A lone tryptophan sat among the tyrosines, aliphatic side chains and many basic residues of the chosen site on heme ligase from Plasmodium falciparum. Every structure and effect described here was predicted, and none was measured.

Target sequence: MKNRFYYNLIIKRLYTRSGGLRKPQKVTNDPESINRKVYWCFEHKPVKRTIINLIYSHNELKIFSNLLNHPTVGSSLIHELSLDGPYTAFFPSNEAMQLINIESFNKLYNDENKLSEFVLNHVTKEYWLYRDLYGSSYQPWLMYNEKREAPEKLRNLLNNDLIVKIEGEFKHCNHSIYLNGSKIIRPNMKCHNGVVHIVDKPIIF

Starting minibinder, 94 residues: SKIEQLKELLDFMQEVQEEMAEKRENMAEVRKKLAAVKKKEKAADEDDEEAQDDFNWKKDLLQDKLEIFSGMYRFLQAIAAEIRKEMARVKRQM

Folding the sequences together gives this model.
């Protein structure tokens, strides 16, 4: 929309008229929020797989899954990620894992504490679907009572911050979500104990 | 002048109507794509979890697009309504 005097005047009137008595709807992270999508995206069946089941079964997570086969820390990582959560995980794809050179990967794999930190840095608590991460703050056409807040950051299992950055044009539905520079490339893989998104770079602190 | 104000409001209304037509076309395209994904989903193996995740992702993306375009359309409708009220107000001042 062009920047015009009447555009600004009318927009101000619309937001003043509609927003005075209503609060924006907050993004909720309870499991039932997955089933409250606006249109028709209902889950018709219970999701049986866990995050661990997904890690081992998904073709894009084969390199990441090998970290859970580590002889000393693998079982504790599997146990942690098998808890009820809910968790939201941002796991690097095979191509993303290959950005780590072989020397750095071997150092990571052979340092038990670093390996555990690397894995757990990719996991947060709470349910964060893709749309929950961008909310309604980038959709100025929504009326006040339809707005949803999005997080500026997520705190992972090690209390490190994942900074949520959104780029692109919502007007043309061409936006991308980044977590500390890692782009979500395959979102919303639902599990019994959480949701998994695949990212294009490892998340490193 | 009031005549110049009405001309500006009419130009604005034309822009809004053109954007509304664009959003209607966008929504129709998304609905068509969504129907195609649902048709492919019915023909696919329900036990192939990776394929089902891909269909669910495509459906979620198309649903988000539809929600975005629909919201834009409703917003444009509200703008058009306010333009009509302002034109009526200006006409009464003439």
């Amino acid at each position: 929309m062009k920047n015009r005097f009447y555009y600004n005047l009318i927009i101000k009137r619309l937001y003043t008229r509609s927003g005075g008595l209503r609060k924006p709807q907050k993004v909720t992270n309870d499991p039932e929020s997955i089933n409250r999508k606006v249109y028709w995206c209902f889950e018709h069946k219970p999701v049986k797989r866990t995050i661990i089941n997904l890690i081992y079964s998904h073709n894009e997570l084969k390199i990441f899954s090998n970290l859970l086969n580590h002889p000393t820390v693998g079982s504790s990582l599997i146990h942690e990620l098998s808890l009820d959560g809910p968790y939201t995980a941002f796991f690097p794809s095979n191509e993303a894992m290959q950005l780590i050179n072989i020397e750095s990967f071997n150092k990571l794999y052979n340092d038990e504490n670093k390996l555990s930190e690397f894995v757990l840095n990719h996991v947060t608590k709470e349910y964060w679907l893709y749309r929950d991460l961008y909310g309604s703050s980038y959709q100025p056409w929504l009326m006040y009572n339809e707005k949803r807040e999005a997080p500026e950051k997520l705190r992972n299992l090690l209390n490190n911050d994942l900074i949520v950055k959104i780029e692109g044009e919502f007007k043309h539905c061409n936006h991308s979500i980044y977590l500390n520079g890692s782009k979500i490339i395959r979102p919303n893989m639902k599990c019994h104990n959480g949701v998994v998104h695949i990212v294009d770079k490892p998340i490193i602190f | 002048s009031k005549i110049e104000q009405l001309k500006e409001l009419l130009d604005f209304m034309q822009e809004v109507q053109e954007e509304m037509a664009e959003k209607r076309e966008n929504m129709a395209e998304v609905r068509k794509k969504l129907a195609a994904v649902k048709k492919k989903e019915k023909a696919a193996d329900e036990d192939d979890e990776e394929a089902q995740d891909d269909f669910n992702w495509k459906k979620d993306l198309l649903q988000d697009k539809l929600e975005i375009f629909s919201g834009m359309y409703r917003f444009l409708q509200a703008i058009a309504a306010e333009i009509r009220k302002e034109m009526a107000r200006v006409k009464r001042q003439m």

The binder met the target with two helices. Each trial edited the best binder so far, called the template.

## Trial 1: position 72

Glutamine in place of Met72 was predicted to be harmless, and the template stood. In helix 2, methionine had rested against target Trp141 and Lys171. Glutamine kept the tryptophan contact and hydrogen-bonded to the Lys171 backbone, perhaps an even trade for the lost packing.

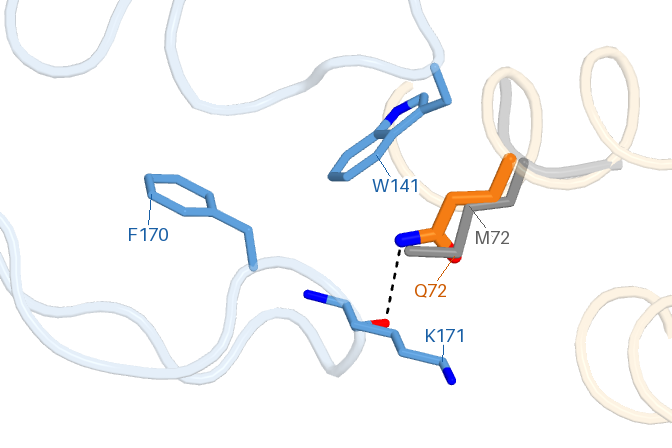
Glutamine (orange) in place of Met72 (gray), with target Trp141, Phe170 and Lys171 in blue. These views use one predicted model apiece and draw its polar contacts as dashes; some don't hold up in repeat predictions, and the text doesn't count them.

## Trial 2: position 68

Lysine in place of Ile68 scored level with the template and was dropped. This helix 2 position still touched target Trp141 and Cys173, and lysine added a hydrogen bond to the Tyr138 backbone. However, the binder shifted and its Met72 lost contact, possibly cancelling any gain.

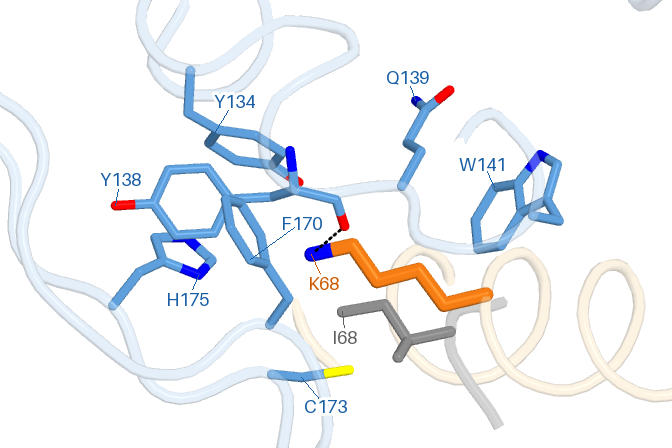
Lysine in place of Ile68, with target Tyr138, Trp141 and Cys173.

## Trial 3: positions 71 and 85

Serine in place of Gly71 and arginine in place of Lys85 left predicted binding about the same, and neither was kept. In helix 2, the glycine had grazed target Trp141, while the lysine lay near the similarly charged Arg17. The new complex could not be modelled reliably, leaving the result unexplained.

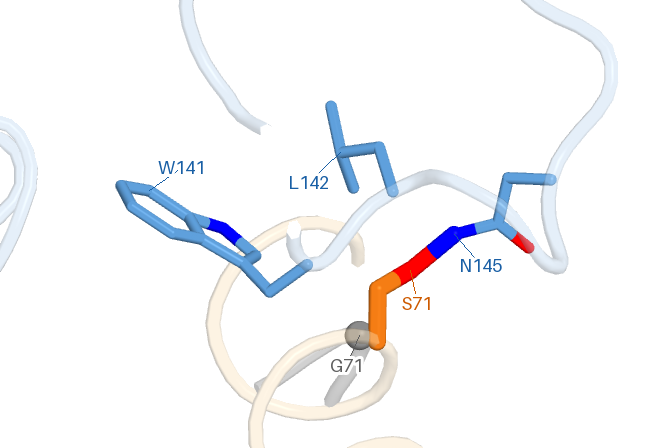
Serine in place of Gly71, with target Trp141, Leu142 and Asn145.

## Trial 4: position 71

Tryptophan in place of Gly71 made a poorer predicted binder, which was discarded. No dependable structure emerged, but a bulky ring may not have fitted where glycine had brushed target Trp141.

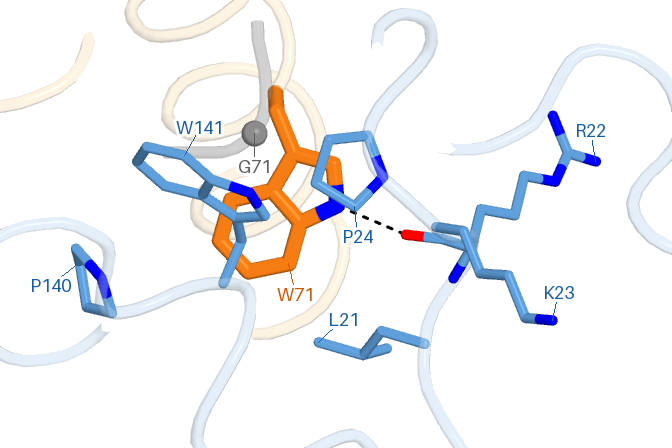
Tryptophan in place of Gly71, with target Pro140 and Trp141.

## Trial 5: positions 50, 63 and 79

Glutamine in place of Glu50, arginine in place of Gln63 and methionine in place of Ile79 scored slightly above the template and were adopted. All lay in helix 2. Gln50 kept the hydrogen bond to target Asn59, added one to its backbone and reached His58. Met79 held target Ile10 and exchanged Ile11 for Tyr7, while position 63 had no lasting contact before or after. No single edit could be credited.

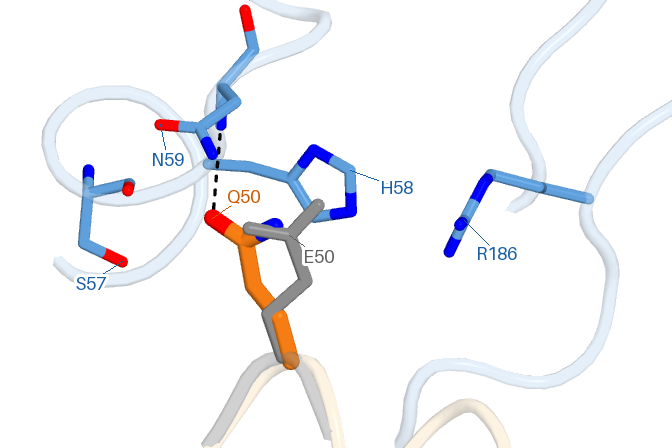
Glutamine in place of Glu50, with target His58 and Asn59.

## Trial 6: position 12

Leucine in place of Phe12 was expected neither to help nor to hurt, and was not retained. In helix 1, the ring had lain against target Tyr6 and Tyr7, whereas leucine met Met1 and Tyr6. Nearby binder residues gained contacts while Gln50 and Asp60 lost some, plausibly balancing out.

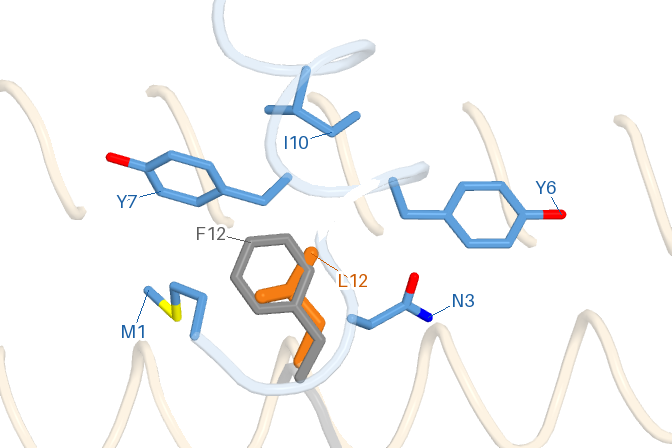
Leucine in place of Phe12, with target Met1, Tyr6 and Tyr7.

## Trial 7: positions 12 and 64

Isoleucine in place of Phe12 and asparagine in place of Asp64 were predicted to be neutral, so the template stayed. Isoleucine preserved the packing against target Tyr6 and Tyr7, suggesting that a ring was unnecessary. In helix 2, Asn64 turned a glancing contact with target Tyr134 into a hydrogen bond, but salt bridges to target Arg49 and Lys190 disappeared elsewhere.

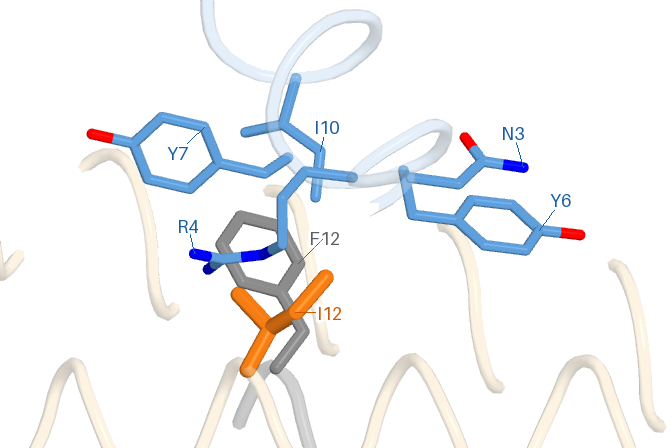
Isoleucine in place of Phe12, with target Tyr6 and Tyr7.

## Trial 8: positions 8 and 54

Glutamine in place of Glu8 and glutamate in place of Asp54 were predicted to strengthen binding, and both entered the template. Position 8, in helix 1, stayed against target Tyr6, while position 54, in helix 2, lost its salt bridge to target Arg186. These contacts did not explain the gain. New packing elsewhere, against target Met1, Tyr130 and Arg131, may have contributed.

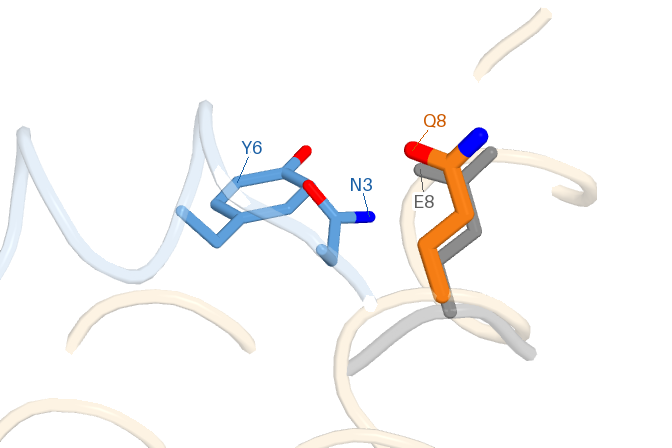
Glutamine in place of Glu8, with target Asn3 and Tyr6.

## Trial 9: positions 12, 50 and 72

With leucine in place of Phe12, alanine in place of Gln50 and glutamine in place of Met72, the design scored slightly below the template and was set aside. Leu12 retained target Tyr6 and Tyr7, and Gln72 again bonded to the target's Lys171 backbone. Alanine, short and nonpolar, gave up the contacts with target His58 and Asn59, a plausible cause that was not isolated.

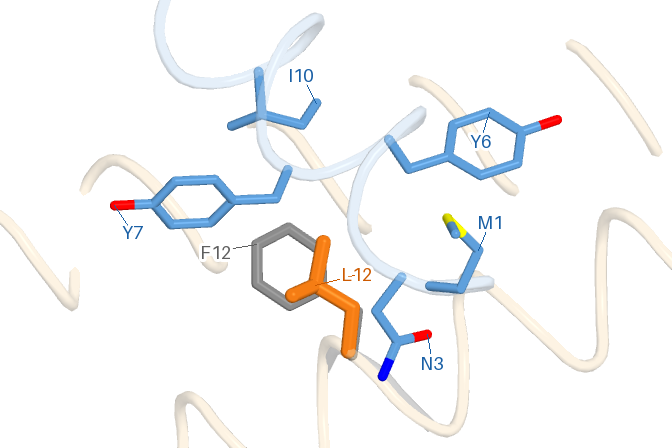
Leucine in place of Phe12, with target Asn3, Tyr6 and Tyr7.

## Trial 10: positions 50 and 67

Aspartate in place of Gln50 and glutamine in place of Glu67 were predicted to weaken binding greatly, and were rejected. Without a trustworthy structure, explanations remained tentative. Aspartate may have been too short to bond with target Asn59, and neutral glutamine could not sustain the salt bridge from helix 2 to target Arg131.

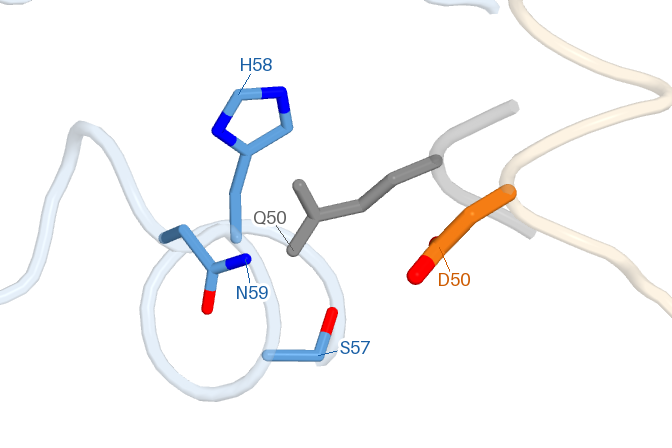
Aspartate in place of Gln50, with target Ser57, His58 and Asn59.

## Trial 11: position 12

Leucine in place of Phe12 now gave a better predicted binder, which became the template. Leucine kept target Met1, Tyr6 and Tyr7 but released Ile10, which binder Ile83 picked up. Because the edit had been neutral in trial 6, its value apparently depended on the surrounding sequence. The result also implicated the other edits in trial 9's decline.

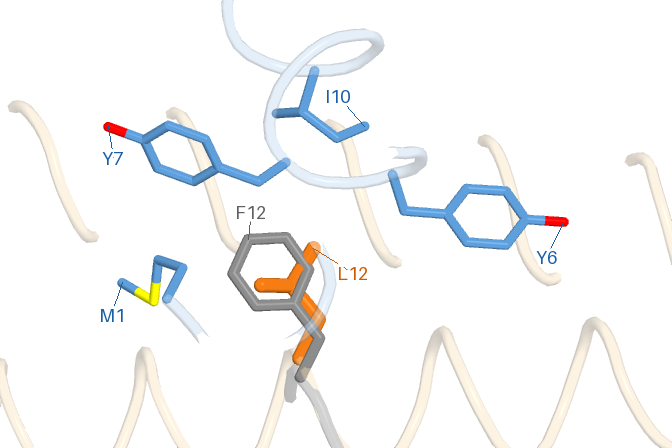
Leucine in place of Phe12, with target Met1, Tyr6, Tyr7 and Ile10.

## Trial 12: positions 23, 46 and 50

Alanine in place of Lys23, proline in place of Glu46 and glutamate in place of Gln50 were together expected to hurt, and were not kept. Glu50 reproduced glutamine's contacts with target His58 and Asn59. Lys23, in helix 1, had only skimmed target Lys171, and loop position 46 had no stable target partner. These contacts explained little, though proline may have strained the loop.

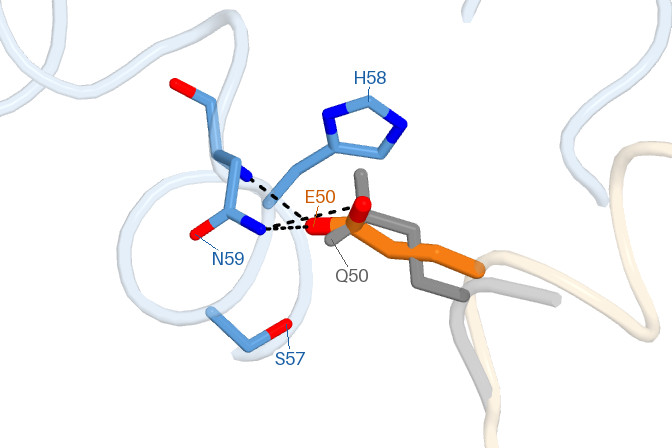
Glutamate in place of Gln50, with target Ser57, His58 and Asn59.

## Trial 13: position 79

Leucine in place of Met79 was predicted to be harmless, and methionine remained. Leucine held target Tyr7 and Ile10 but no longer reached Ile11 or Leu14, suggesting that this hydrophobic patch tolerated different nonpolar shapes.

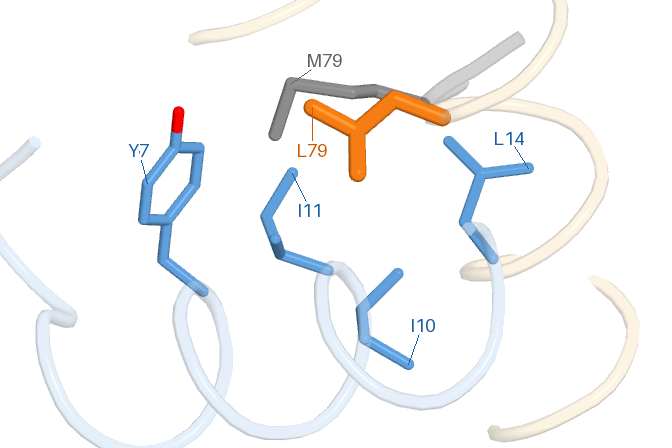
Leucine in place of Met79, with target Tyr7, Ile10, Ile11 and Leu14.

## Trial 14: positions 50, 61 and 83

Glutamate in place of Gln50, isoleucine in place of Leu61 and threonine in place of Ile83 were predicted to be slightly helpful, and were adopted. Along helix 2, Glu50 preserved the hydrogen bonds to target Asn59, and Ile61 the packing against target Tyr130 and Pro187. Thr83 largely withdrew from target Ile10, while binder Glu82 gained a salt bridge to target Arg13, a possible source of the benefit.

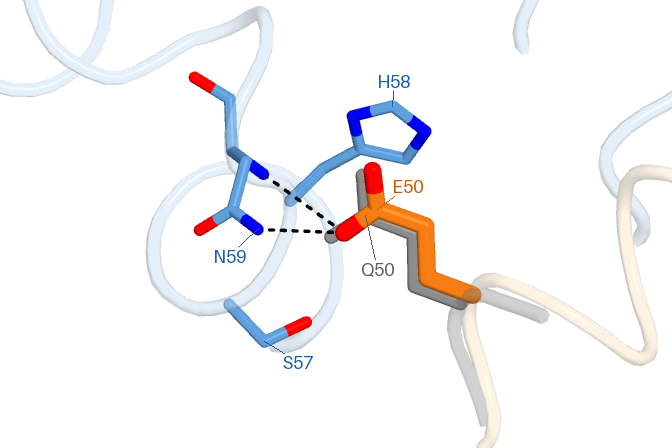
Glutamate in place of Gln50, with target Ser57, His58 and Asn59.

## The resulting design

Trial 14 produced the best design overall, a far better predicted binder than the start, with an interface modelled at moderate confidence.

Final sequence: SKIEQLKQLLDLMQEVQEEMAEKRENMAEVRKKLAAVKKKEKAADEDDEEAQDEFNWKKDILRDKLEIFSGMYRFLQAMAAETRKEMARVKRQM

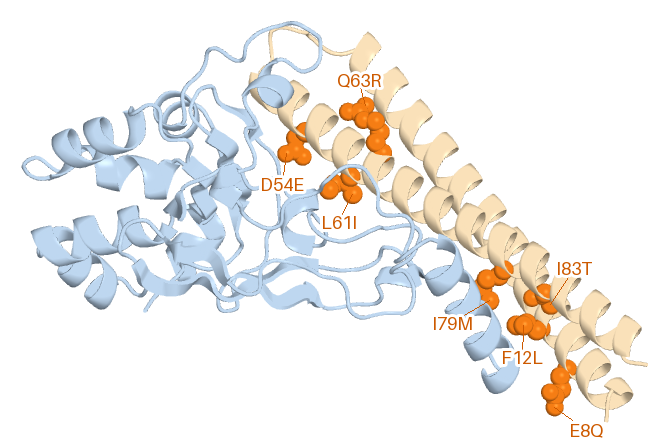
The final complex, with the target pale blue, the binder pale orange and side chains that differ from the start as orange spheres.

The predictions favored nonpolar binder side chains at positions 12, 75 and 79 against the target helix spanning Tyr6 to Leu14, with leucine preferred to phenylalanine at 12 once Gln8 and Glu54 were present. Binder Trp57, Ile61, Ile68, Phe69 and Met72 extended the packing across target Pro187, Tyr130, Tyr134 and Phe170 to Cys173. Position 50 suited a long polar side chain, glutamine or glutamate, able to hydrogen-bond with target Asn59. Acidic binder residues, including those at 53, 60, 67, 82 and 86, paired with the target's basic ones, and Glu54 reached target Arg186 in the final model.

The predictions argued against tryptophan at binder position 71 and, most strongly, against shortening residue 50 to aspartate while neutralizing Glu67. Proline at 46 with alanine at 23 was also suspect, although neither was tested alone.